# Designing a minibinder for a Mycobacteroides thioesterase

The target is a thioesterase from Mycobacteroides: MIADTSTAPNPSNLTEFVNNIVALSVPLIHRMGVTALDVVPGRATSMIPLEGNTNHIGTLYAGALFTLAESVGGALAIGTFDMTQYYPIVKGFSIAYRNPAVSDVRVEARIDAQKAAEVMAIADETGKADFDIECELLDSAGVVVANSYGKYQLRRHGT

The starting binder has 93 residues: DDDDDFEEFLEEFLEKLKDGQFKEAIRILYEEVKKNKDNIDDLAPKLTQALKEFLKKHKSPEYIFIVKALLGFVLGAKNDDFEDFFEWFLKRR

Every structure and outcome here reflects a computer model's view of the interface, and none is a laboratory measurement.

## Binder helices 5 and 2

Q: Does F85Y leave predicted binding unchanged?

A: No, it goes down sharply. Binder F85, on helix 5, rests against target N13, L14 and F17, and with tyrosine there the model cannot place the binder reliably. The only addition is a hydroxyl, which suggests that this largely greasy spot lacks either room or a hydrogen-bond partner for it. The starting binder remains the parent sequence, the one on which new substitutions are made.

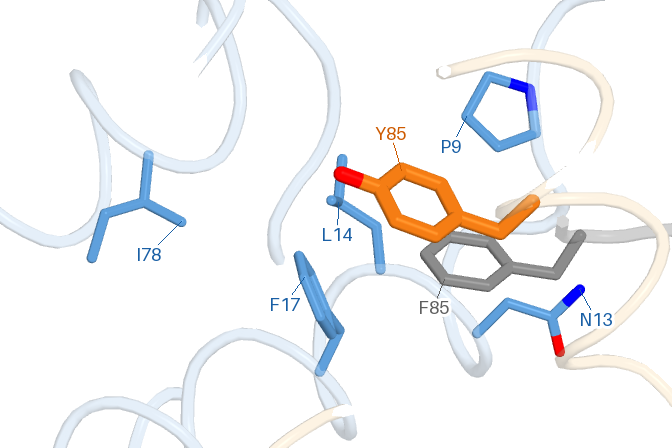
F85Y beside target N13, L14 and F17, with the old side chain in gray, the new one in orange and target residues in blue. In every panel, a dashed line is a polar contact in that particular model; some don't hold up in repeat predictions, and the text doesn't count them.

Q: What is the predicted binding consequence of F22H/K23M/K68Y?

A: Decline, and a large one. In the parent sequence, F22 touches target T84 and H157, K23 forms a salt bridge with target D82, and K68 hydrogen-bonds to the backbone of target L24. Methionine cannot keep that charge pair, but the variant has no trustworthy modelled position, so the cause is unclear. None of these substitutions is kept.

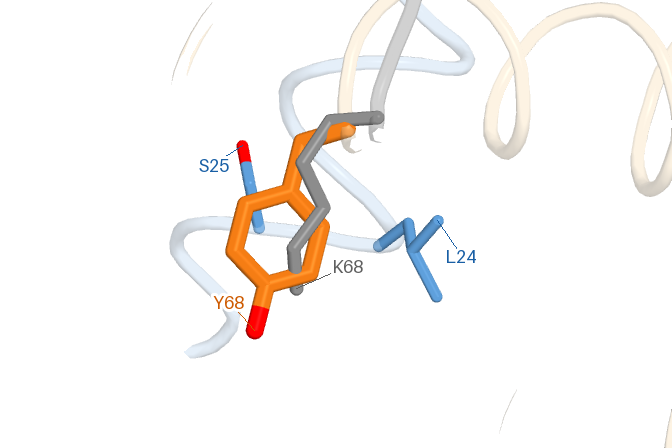
K68Y near target L24 and S25.

Q: How does I26A look for predicted binding?

A: Very promising: it improves greatly. Binder I26, on helix 2, leans on target T84, whereas alanine only grazes it. Binder K23 also loses touch with T84, and binder R93 with target M1. These losses do not explain the gain, though the branched isoleucine may have fitted awkwardly. I26A joins the parent sequence.

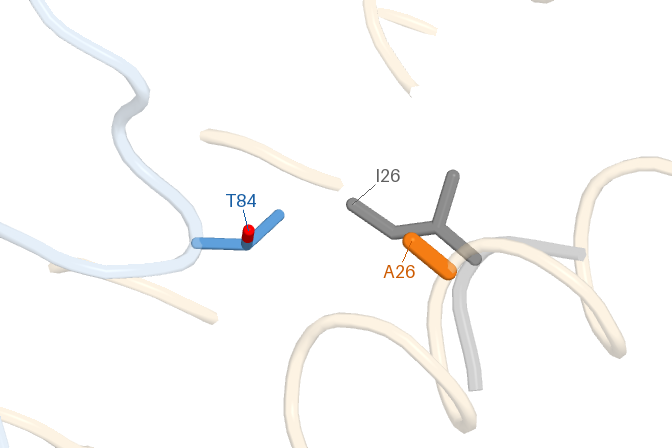
I26A next to target T84.

## Binder helix 4 and the target face around F17

Q: Is predicted binding unchanged by E62R/G72E/L75D?

A: No, it falls steeply. Binder E62 lies against target Y87 and H157 and hydrogen-bonds to the backbone of G158, but arginine finds no lasting partner. Aspartate at 75 gives up leucine's contacts with target N20 and L24. The new E72 reaches target F17, N20 and I21, yet puts a charge beside hydrophobic side chains, which may be costly. Binder F65 also shifts off target Y87 and P88. The parent sequence stands.

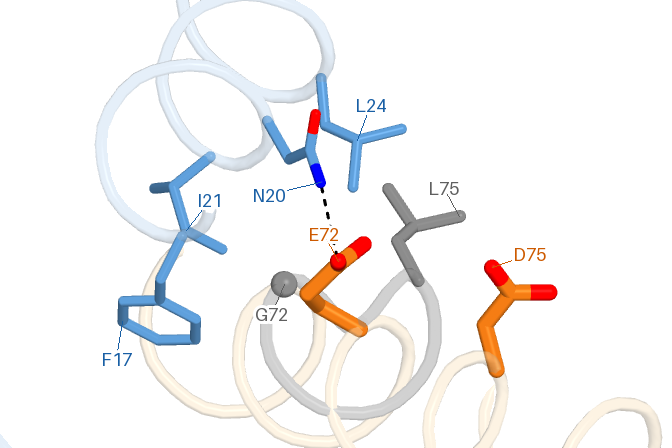
G72E and L75D facing target F17, N20, I21 and L24.

Q: What verdict describes the predicted effect of G72A/G76L/R92M on binding?

A: Improvement. Binder A72 keeps glycine's backbone hydrogen bond to target N20 and adds contact with F17 and I21. Binder L76 settles against target E16 and F17, where glycine offered little. At 92, methionine trades arginine's hydrogen bonds to the target backbone for close contact with F81 and D82. Replacing glycines probably steadies helix 4 and fills gaps, although no single substitution can claim the gain. All three carry forward.

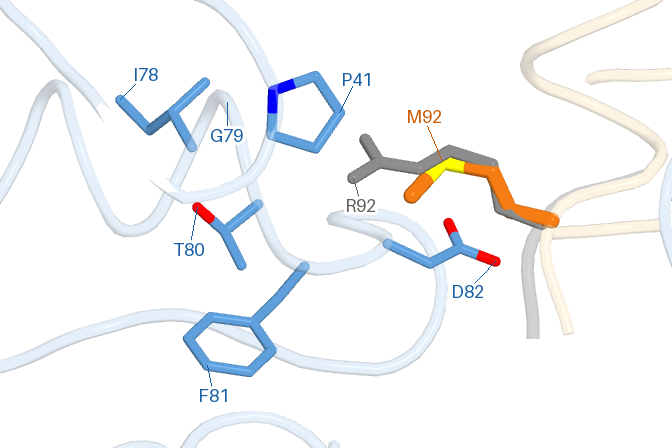
R92M beside target G79, T80, F81 and D82.

Q: How does F65Y/L71N/F89L/R93V look for binding in the model?

A: Poor; it deteriorates badly. Binder Y65 touches target M83, Y87 and P88 just as phenylalanine does. Position 71 moves closer to target L24, position 89 switches from target T84 to F17, and V93 meets target M120. Elsewhere, binder A72 and D81 lose hydrogen bonds to target N20 and N10, and binder F73 leaves target F17. That pattern suggests a disturbed fit without identifying its source. The parent sequence is retained.

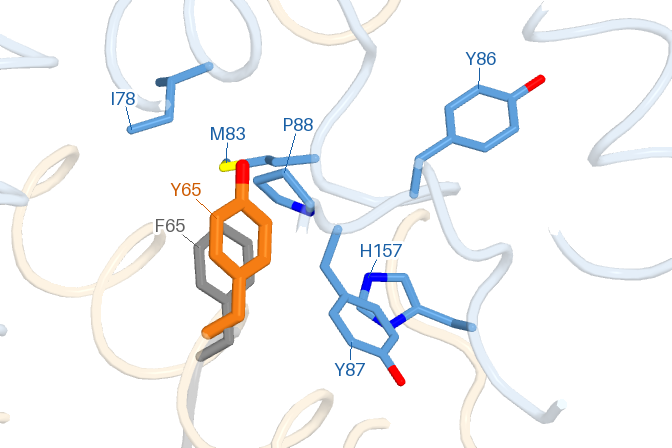
F65Y among target M83, Y87 and P88.

Q: Does A69V/F73R/L76Y/K91Y leave expected binding where it was?

A: No, it drops a long way. Binder V69 gains contact with target F17 and M83, and R73 stays on F17 while forming a salt bridge with target D82. However, tyrosine at 76 loses F17, and binder K68 and A72 lose their hydrogen bonds to the target. Position 91 makes no lasting contact either way. A charge and a bulky ring may suit this hydrophobic patch poorly, even with a new salt bridge. The set is dropped.

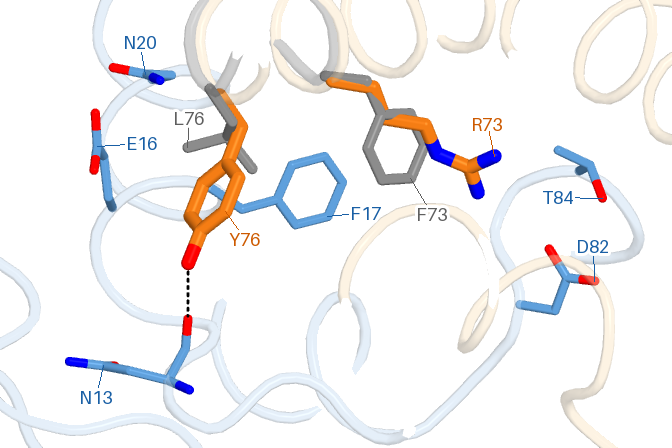
L76Y and F73R near target E16, F17 and D82.

## The binder's C-terminal region and outer contacts

Q: What does D4E/F89Y do to predicted binding?

A: Improvement. Binder F89 rests on target T84, whereas tyrosine lies against target F17 and hydrogen-bonds to the backbone of F81 and M83. Here a hydroxyl has polar partners within reach. Position 4 stays clear of the target, making F89Y the likelier cause, though it is not tested alone. Both substitutions enter the parent sequence.

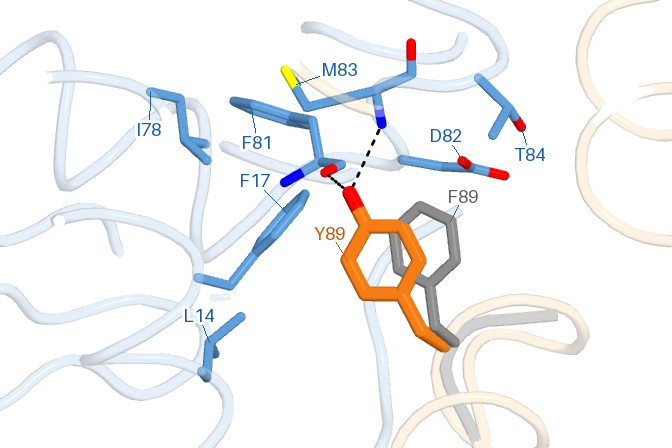
F89Y between target F17, F81, M83 and T84.

Q: What is the predicted binding outlook for F65L/D81P/D84E?

A: Poor; binding weakens greatly. Leucine at 65 keeps target Y87 but misses M83 and P88, both of which the aromatic ring reaches. Proline at 81 forfeits aspartate's hydrogen bonds to target N10 and N13. Binder E84 makes closer contact with target P9, apparently too little to compensate. None is carried forward.

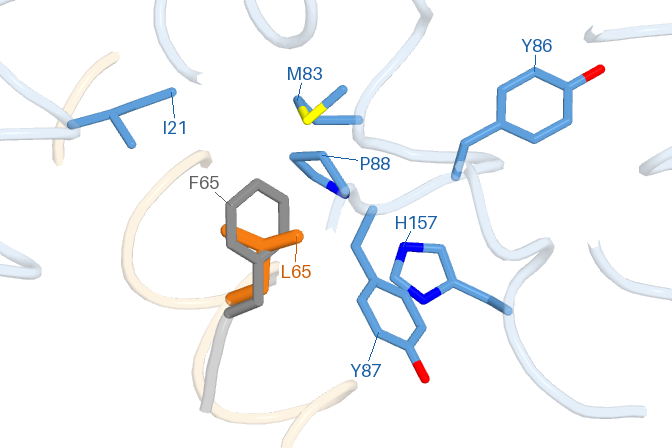
F65L near target M83, Y87 and P88.

Q: Does K16R leave predicted binding unchanged?

A: Yes, essentially unchanged. Binder position 16 sits on helix 1, where neither side chain engages the target, and the swap preserves the positive charge. Binder Y89 picks up a contact with target L14, to no evident benefit. The parent sequence keeps lysine.

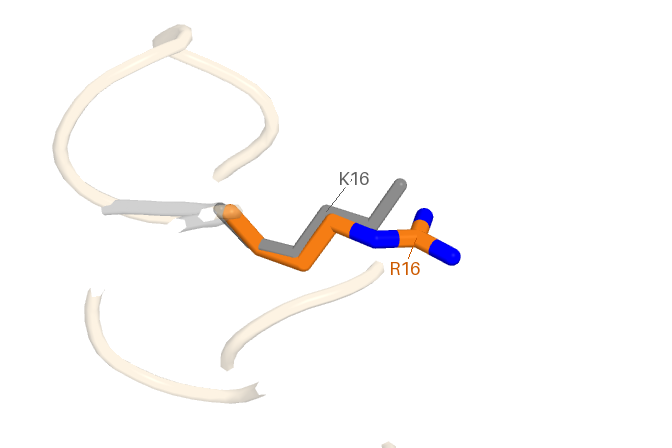
K16R, with no target residue close enough to be drawn.

Q: Which verdict sums up predicted binding for E62D/A72L/N79G/Y89F?

A: Decline, by a wide margin. Binder D62 holds on to target H157 and G158 but loses Y87. Leucine at 72 touches the same target residues as alanine, without the backbone hydrogen bond to N20. Glycine at 79 surrenders hydrogen bonds to target N13 and E16, and F89 loses those to the backbone of target F81 and M83. So much lost polar anchoring plausibly accounts for the fall. The parent sequence stays.

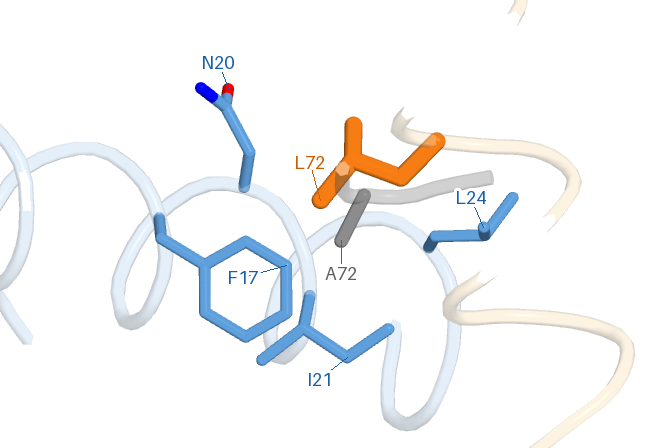
A72L against target F17, N20, I21 and L24.

Q: How does K23E/I66V look for predicted binding?

A: Poor; it deteriorates. Binder K23 pairs with target D82, so glutamate replaces an attraction with neighbouring negative charges, although it does hydrogen-bond to target Q85. Shortening binder I66 to valine moves its contact from target T84 to H157. Repulsion is the most natural explanation, but valine may contribute. Neither is kept.

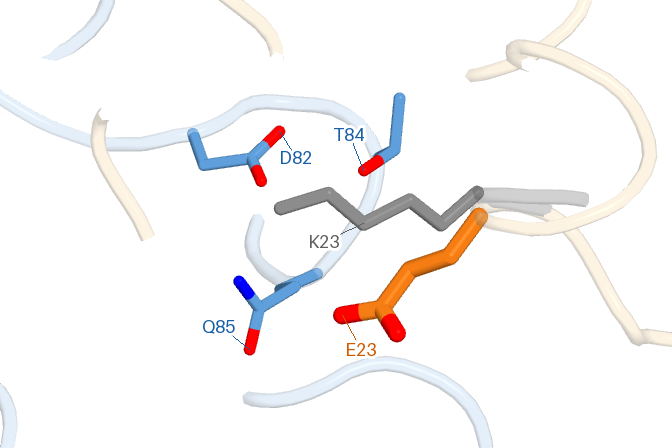
K23E near target D82, T84 and Q85.

## The middle of binder helix 4

Q: Does K68S/F73M/D81G/K91N leave modelled binding unchanged?

A: Yes, about the same. Binder S68 touches target L24 and S25 without lysine's hydrogen bond, M73 only brushes target F17, and G81 loses the hydrogen bonds to target N10 and N13. Position 91 has little contact before or after. Meanwhile, binder F65 and A69 gain target I21, and the backbone of binder D80 bonds to target N13. These gains may offset the losses, so K68 and D81 appear replaceable in this combination. The parent sequence does not change.

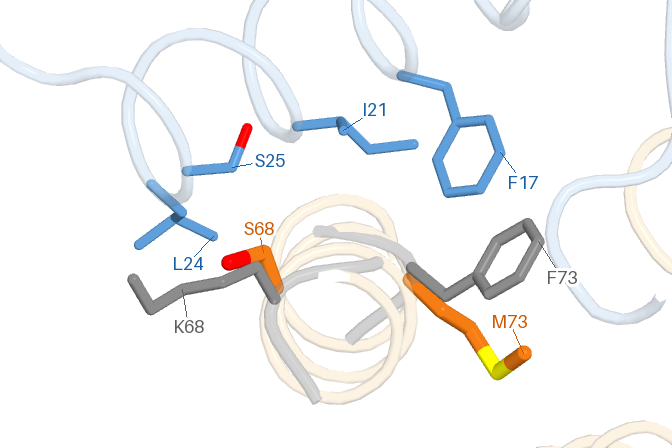
K68S and F73M near target F17, I21, L24 and S25.

Q: How does K68L/A69Y/L71M/A72L affect predicted binding?

A: Decline, and a severe one. The model finds no dependable placement for this binder. In the parent sequence, K68 and L71 lie by target L24, while A69 and A72 face target F17 and I21 with just a methyl group each. Enlarging both alanines may prop the helix away from the target, though there are no reliable contacts to confirm it. These substitutions are discarded.

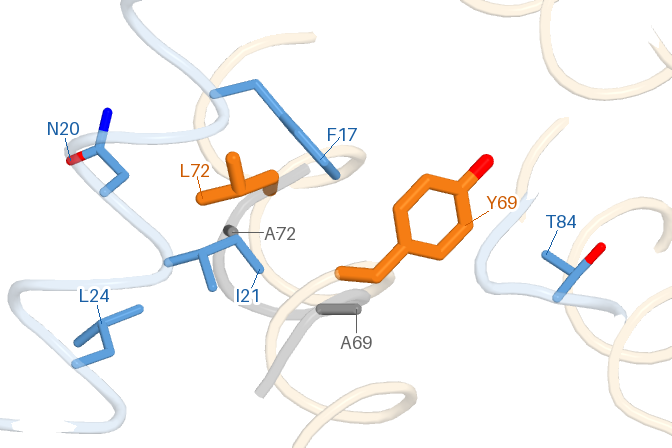
A72L and A69Y facing target F17, N20 and I21.

Q: How does F13L/A26L/A69V/F73M look for predicted binding?

A: Promising: it improves. Binder V69 meets target F17 and M83, where alanine makes only glancing contacts, and M73 maintains the contact with F17. Binder L26 restores contact with target T84, so position 26 need not be tiny. Position 13 stays off the target, while binder W88 gains target L14. A69V also appears in an earlier design that fares much worse, so its value may depend on its neighbours. All four are adopted, with the credit unassigned.

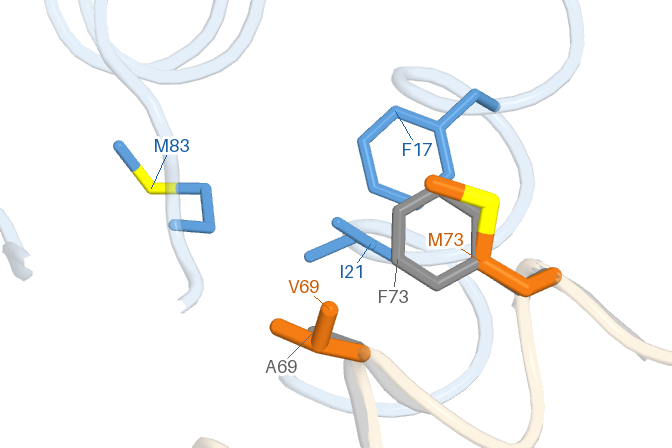
A69V and F73M beside target F17, I21 and M83.

## What this target wants from a binder

That last design is the best overall, with a confidently modelled interface and far better predicted binding than the start. Its net substitutions are D4E/F13L/I26L/A69V/G72A/F73M/G76L/F89Y/R92M.

Final sequence: DDDEDFEEFLEELLEKLKDGQFKEALRILYEEVKKNKDNIDDLAPKLTQALKEFLKKHKSPEYIFIVKVLLAMVLLAKNDDFEDFFEWYLKMR

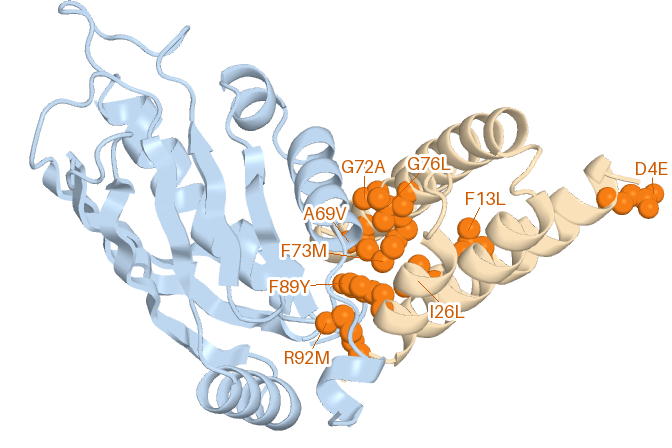
The final complex, with the target in pale blue, the binder in pale orange and side chains that differ from the start as orange spheres.

The predictions favor a close, mostly hydrophobic fit around target F17, built from binder V69, A72, M73, L76, F85 and Y89. Position 72 suits a small side chain, and 85 suits phenylalanine. At 89, tyrosine's hydroxyl can reach the target backbone near M83. Farther out, binder F65 covers target M83 and Y87, W88 covers target P9, L14 and P41, and M92 lies on target F81. Position 26, beside target T84, appears in improved designs as either alanine or leucine.

Around that core, the predictions favor a positive charge at binder 23 opposite target D82, glutamate at 62 near target H157 and G158, and asparagine at 79 bonding to target N13 and E16.

The clearest thing to avoid is a hydroxyl at binder 85. Designs with a charge at 72, 73 or 75, a bulky residue at 69 or 72, or a replacement for F65 are also predicted to bind much worse, though each of those substitutions is tested only alongside others.